A lone phenylalanine stood out among the aliphatic, polar and charged residues at this site on NrdH-redoxin from Actinomycetes. It lay in a strand, with helices and glycine-containing loops nearby, and the binder facing it was a nanobody. All structures and binding effects described here were predicted by computer, not measured.

Target sequence: MSRAGYVDGVEVLWRPGCPFCVKLRHGLRRRGIPTTEIDIWKDPGAAERVRAVTGGDETVPTVFVGGVALVNPSVREVAAAVAREFPDRASEMLSSRRDRGRPRWWSRVIRAVQGGETA

Starting nanobody: QVQLQESGGGLVQAGGSLRLSCAASGTIDNINTMGWYRQAPGKERELVAGISRSGITFYADSVKGRFTISRDNAKNTVYLQMNSLKPEDTAVYYCAVIIPIRGLPRTGRFYWGQGTQVTVSS

Numbering runs sequentially along each chain and follows no antibody scheme. Mutations always refer to the binder.

In the starting model, the binder's CDR3 lay along the target's G67 to V71 stretch, forming backbone hydrogen bonds and placing F110 against that phenylalanine, F64. CDR1 and CDR2 met the target's helix around A52 and the loop after it, while framework residues reached its N-terminus. Each variant was compared with the parent sequence, meaning the best design up to that point.

## Variant 1: T33S and P105I

With T33S in CDR1 and P105I in CDR3, the modelled interface deteriorated sharply. T33 had packed against the target's A52 and hydrogen-bonded to its backbone, while P105 only grazed the target's E77. The variant could not be placed reliably. Serine keeps the hydroxyl but lacks a methyl group, and removing proline can loosen a loop, so either mutation may have contributed.

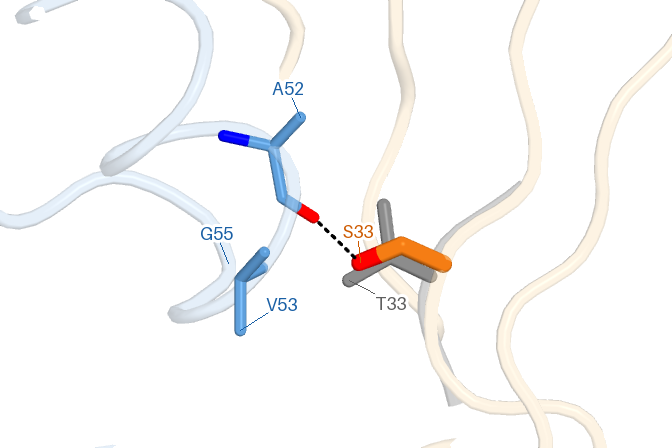
T33S near the target's A52, V53 and G55, with the old side chain gray, the new one orange and target residues blue. Dashes in these pictures mark polar contacts in a single prediction; the text goes by what most predictions agree on, which may be fewer bonds.

## Variant 2: S52N and L104M

S52N in CDR2 and L104M in CDR3 scored below the parent sequence. Asparagine rested on the target's G55 as serine had, and methionine, like leucine, just brushed the target's R84. These unchanged contacts did not explain the decline.

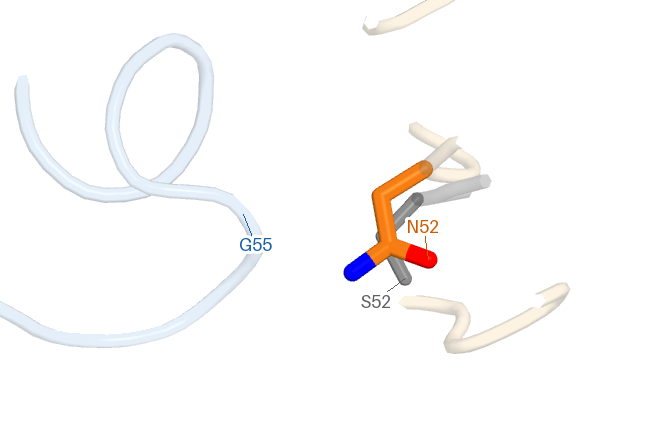
S52N beside the target's G55.

## Variant 3: R109K and F110E

The CDR3 pair R109K and F110E was predicted to be severely damaging. R109 had lain against the target's V68 and formed a salt bridge with E85, and F110 had covered the target's V53 and F64. No dependable binding pose emerged. A carboxylate is a poor match for such a nonpolar patch, although lysine's shorter reach could also have mattered.

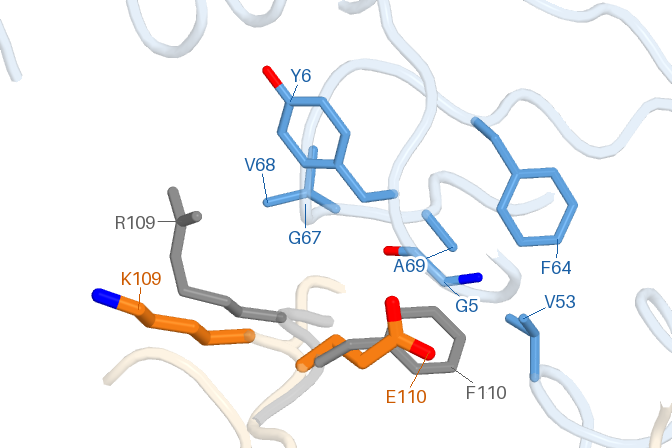
F110E and R109K, overlaid on the earlier pose, with target residues including V53, F64 and V68.

## Variant 4: F58E and R109H

Combining F58E in CDR2 with R109H in CDR3 was computed to be highly unfavorable, and the binder's position became uncertain. F58 had spread over the target's R51, A52, G55 and G56. Glutamate would put a charge there, near the target's E48, while the shorter, mostly neutral histidine would probably lose the salt bridge to the target's E85.

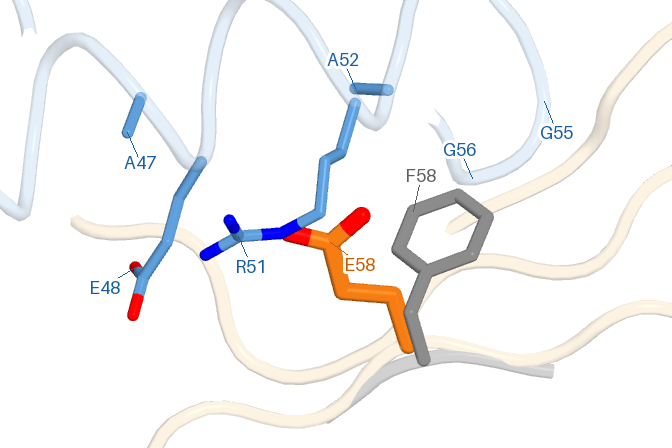
F58E, superimposed on the earlier pose, near the target's E48, R51, A52, G55 and G56.

## Variant 5: N32K and F58V

The modelled interface improved with N32K in CDR1 and F58V in CDR2. N32 had made no lasting contact, but the longer lysine reached the target's T54. Valine gave up the target's G55 and G56, kept R51 and A52, and added E48. The binder's framework L47 also gained contact with the target's A52. A smaller side chain may have let the helix sit closer, though the mutations could not be credited separately. Both entered the parent sequence.

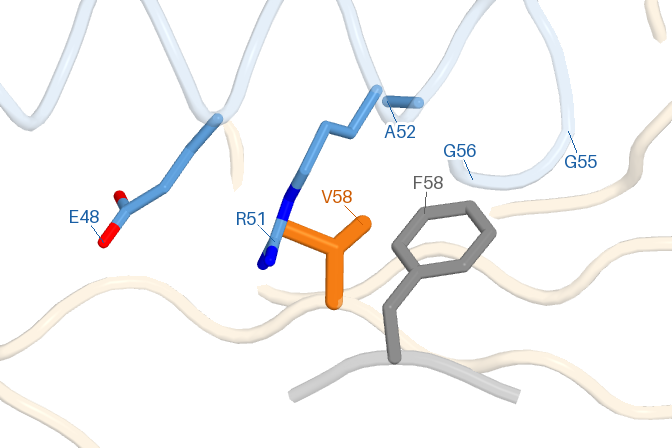
F58V with the target's E48, R51, A52, G55 and G56.

## Variant 6: T33V and S52Q

T33V in CDR1 together with S52Q in CDR2 was expected to hurt badly, and yielded no trustworthy complex. Valine resembles threonine in shape but cannot form its side-chain hydrogen bond to the target's A52 backbone. Glutamine may also have been too long for the space that serine occupied against the target's G55.

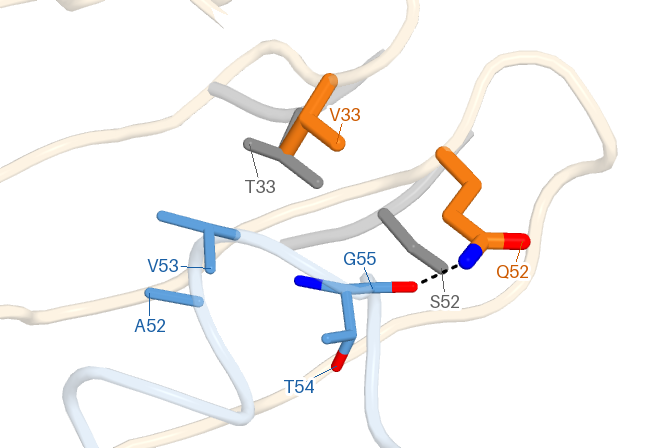
T33V and S52Q near the target's A52 through G55.

## Variant 7: V58L and R109I

The variant carrying V58L in CDR2 and R109I in CDR3 scored far below the parent sequence. Its placement was unreliable. Leucine might have fitted less well than valine against the target's E48, R51 and A52. Isoleucine could in principle pack on the target's V68, but it has no charge to offer E85.

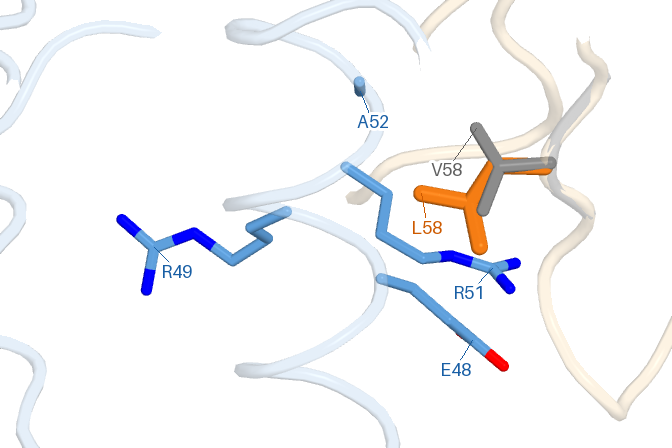
V58L, laid over the earlier pose, beside the target's E48, R49, R51 and A52.

## Variant 8: G108V and F110I

G108V and F110I, both in CDR3, were computed to be strongly unfavorable. Their backbone hydrogen bonds to the target's A69 and G67 survived, and valine added packing on A69. However, isoleucine retained only the target's F64 from the F64 and V53 pair that the ring had covered, and the binder's V58 lost the target's A52. The new contact apparently did not offset the losses.

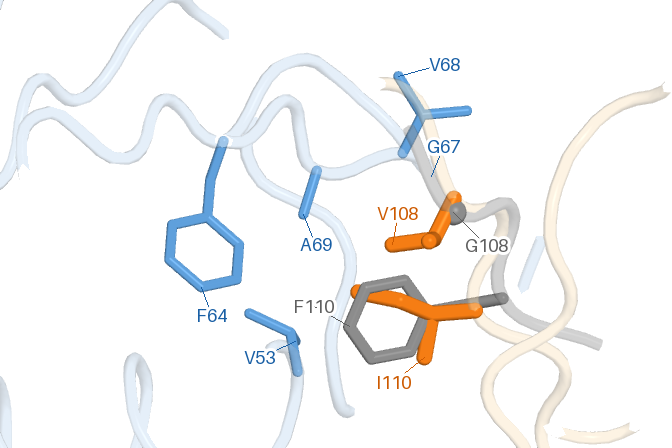
F110I and G108V with the target's V53, F64 and G67 through A69.

## Variant 9: S52D and V58D

Two CDR2 mutations, S52D and V58D, were predicted to be very damaging. Serine had touched the target's G55 and valine its E48, R51 and A52, but the variant found no convincing pose. Burying two carboxylates is costly, and repulsion from the target's E48 may have outweighed any attraction to R51.

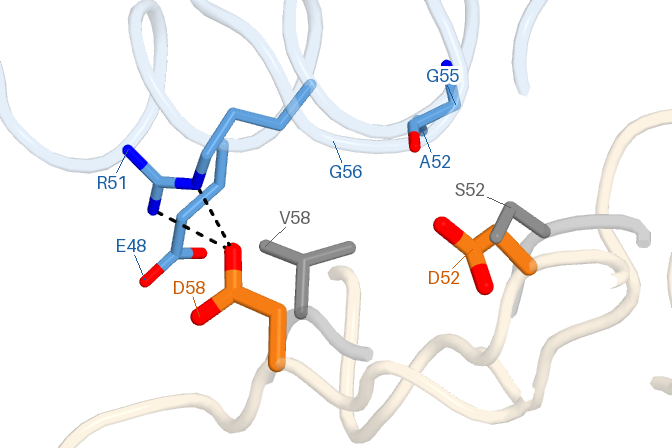
V58D and S52D near the target's E48, R51, A52, G55 and G56.

## Variant 10: I56D and R109T

After I56D in CDR2 and R109T in CDR3, the modelled interface deteriorated greatly, leaving the binding mode unresolved. I56 had only skimmed the target's G55 and G56, which offer aspartate no countercharge. Threonine lacks both the length and the charge with which R109 had engaged the target's V68 and E85.

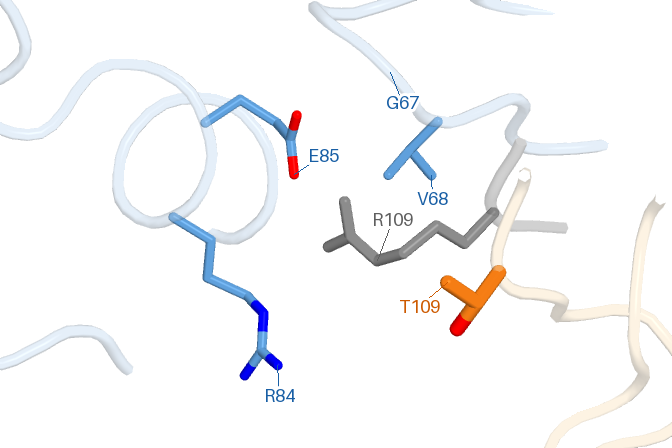
R109T, placed on the earlier pose, with the target's G67, V68, R84 and E85.

## Variant 11: V58I and R106A

V58I in CDR2 and R106A in CDR3 were expected to hurt considerably. Isoleucine kept the target's R51 and reached G56, but lost E48 and A52. Alanine preserved the backbone hydrogen bond to the target's V71 without arginine's packing on that residue. Both positions thus gave up contacts, and either could account for the drop.

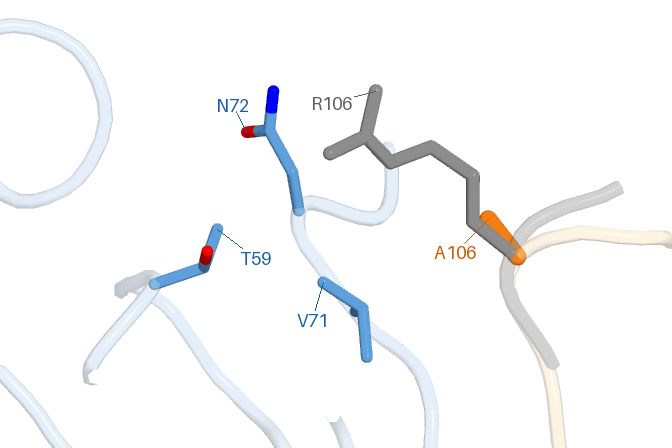
R106A near the target's T59, V71 and N72.

## Variant 12: I56F and G108I

Pairing I56F in CDR2 with G108I in CDR3 was computed to be unfavorable. Phenylalanine turned a glancing contact into packing on the target's R51, G55 and G56. Isoleucine reached the target's V53 and kept the backbone bond to A69, while the binder's V58 lost the target's E48. The added contacts did not explain the result, and showed that touching more of a target need not mean fitting it better.

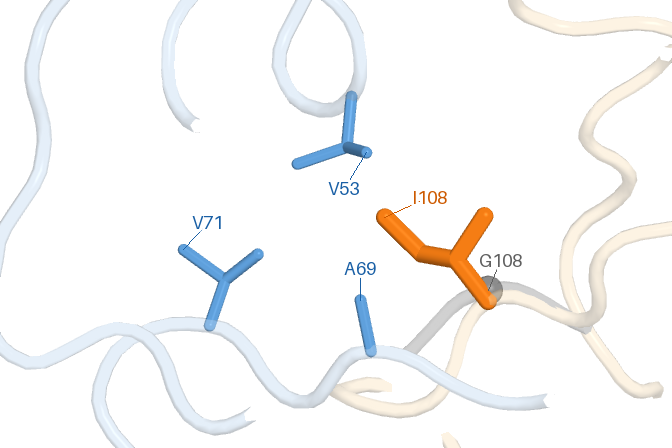
G108I with the target's V53, A69 and V71.

## Variant 13: Y59L and F110W

Y59L in CDR2 and F110W in CDR3 scored well below the parent sequence, a large drop. Leucine lost tyrosine's faint contact with the target's E48 and R51. Tryptophan kept the target's V53, F64 and G67 and added G5 and A69. Elsewhere, the binder's L47 and V58 both left the target's A52, and V58 also left R51. The larger ring may have shifted the binder off the helix, though Y59L could have disturbed that region too.

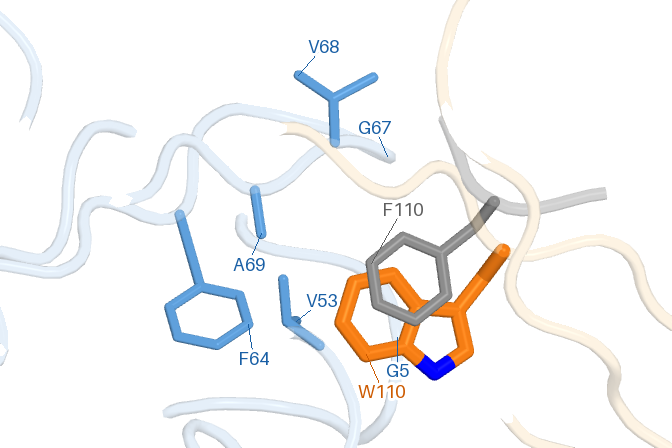
F110W among the target's G5, V53, F64 and G67 through A69.

## Variant 14: K32I and I56T

K32I in CDR1 with I56T in CDR2 was predicted to be heavily damaging. Lysine had packed on the target's T54, whereas isoleucine merely grazed V53. Threonine stayed as marginal at the target's G55 and G56 as its predecessor. The visible loss was at position 32, suggesting that lysine's reach was useful, though its effect was not isolated.

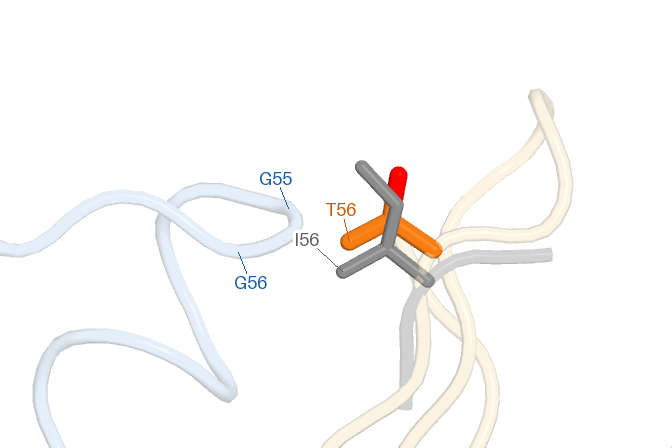
I56T beside the target's G55 and G56.

## Variant 15: I98L and R102P

The CDR3 mutations I98L and R102P were predicted to be advantageous. Leucine packed on the target's V53 just as isoleucine had, and neither residue at position 102 made steady contact. The contacts left the gain unexplained, although a subtly better fit or a loop stiffened by proline was plausible. Both mutations were carried forward.

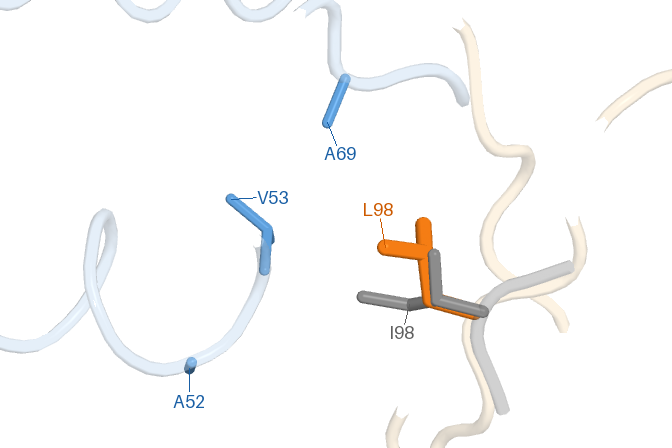
I98L with the target's A52, V53 and A69.

## Variant 16: I28T and G108L

I28T in CDR1 and G108L in CDR3 were expected to help. Position 28 stayed clear of the target. Leucine kept glycine's backbone bond to the target's A69 and added nonpolar packing on V53, while the binder's K32 lost a hydrogen bond to the V53 backbone. Isoleucine had also reached V53 in variant 12, so contact alone was no guarantee; leucine's shape or the different accompanying mutation may have made the difference. The pair joined the parent sequence.

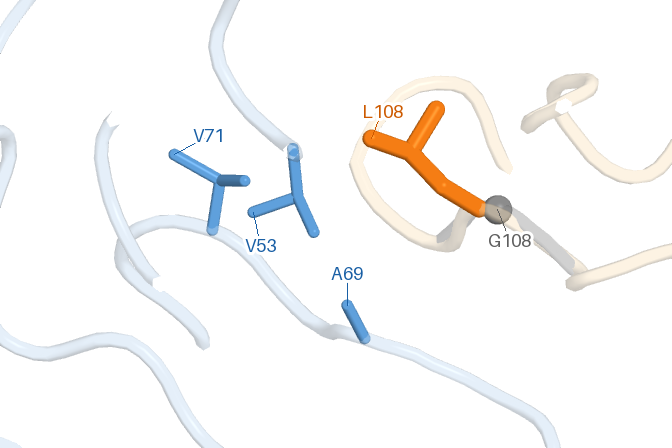
G108L near the target's V53, A69 and V71.

## Variant 17: Y59F and L98F

With Y59F in CDR2 and L98F in CDR3, the modelled interface deteriorated substantially. Position 59 still brushed the target's E48, position 98 still packed on V53, and the binder's F110 gained packing on the target's G67. The contacts gave no clear cause, though a rigid ring may have crowded the space around V53.

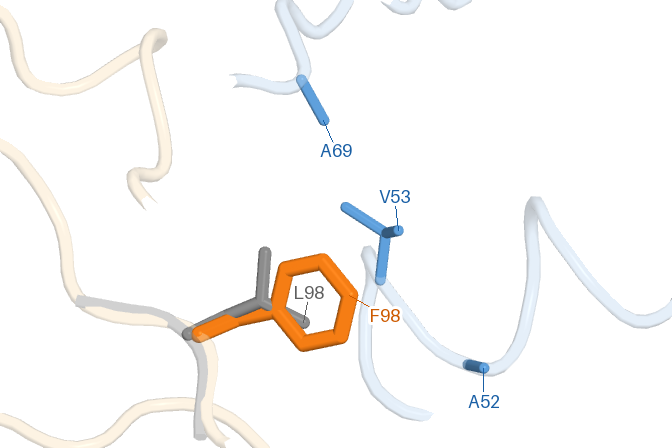
L98F beside the target's A52, V53 and A69.

## Variant 18: L108F and F110V

L108F and F110V in CDR3 scored far below the parent sequence. Both backbone bonds persisted, but position 108 lost the target's V53, and position 110 lost the target's F64 and G5, on which it had packed in this parent. The binder's T107 and R109 left the target's V68, while I101 moved onto it and R106 gained contacts with the target's V71. The loop seemed to have rearranged without replacing its nonpolar anchors.

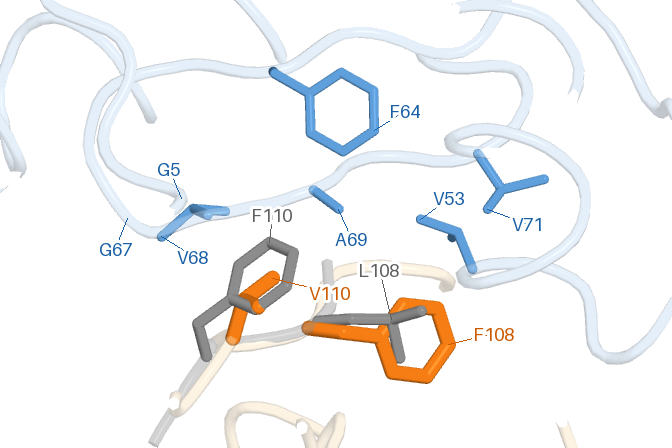
F110V and L108F with target residues including G5, V53, F64 and A69.

## The resulting design

Variant 16 was the best overall, carrying I28T, N32K, F58V, I98L, R102P and G108L. It scored far above the starting nanobody, and its interface was predicted with confidence.

Final sequence: QVQLQESGGGLVQAGGSLRLSCAASGTTDNIKTMGWYRQAPGKERELVAGISRSGITVYADSVKGRFTISRDNAKNTVYLQMNSLKPEDTAVYYCAVLIPIPGLPRTLRFYWGQGTQVTVSS

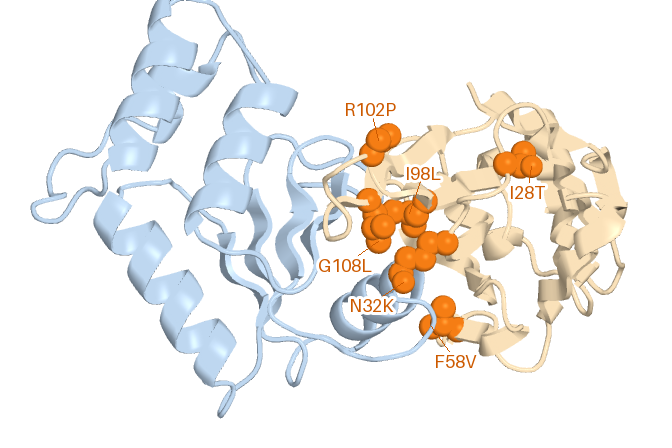
The whole final complex, with the target pale blue, the binder pale orange and side chains that differ from the start as orange spheres.

## What this target wants from a binder

The predictions favored a CDR3 that bonded through its backbone, at positions 106, 108 and 110, to the target's V71, A69 and G67. They favored leucines at 98 and 108 against the target's V53, and phenylalanine at 110 against F64. Arginines at 106 and 109 formed salt bridges with the target's E77 and E85, and every variant that replaced R109 lost a reliable pose.

Along the target's helix and adjoining loop, the preferred binder had a long lysine at 32 reaching T54, threonine at 33 bonding to the A52 backbone, a small serine at 52 against G55, and a compact valine at 58 against E48, R51 and A52. The binder's framework completed the interface, with L47 on the same helix and Y37, E44, R45 and W112 at the target's N-terminus.

Because mutations came in pairs, these preferences remained inferences. The predictions argued against acidic residues at binder positions 52, 56, 58 and 110, aromatic rings at 98 and 108, and either shrinking or enlarging F110. They favored closely fitted nonpolar side chains that left the contacts on both the helix and the strand intact.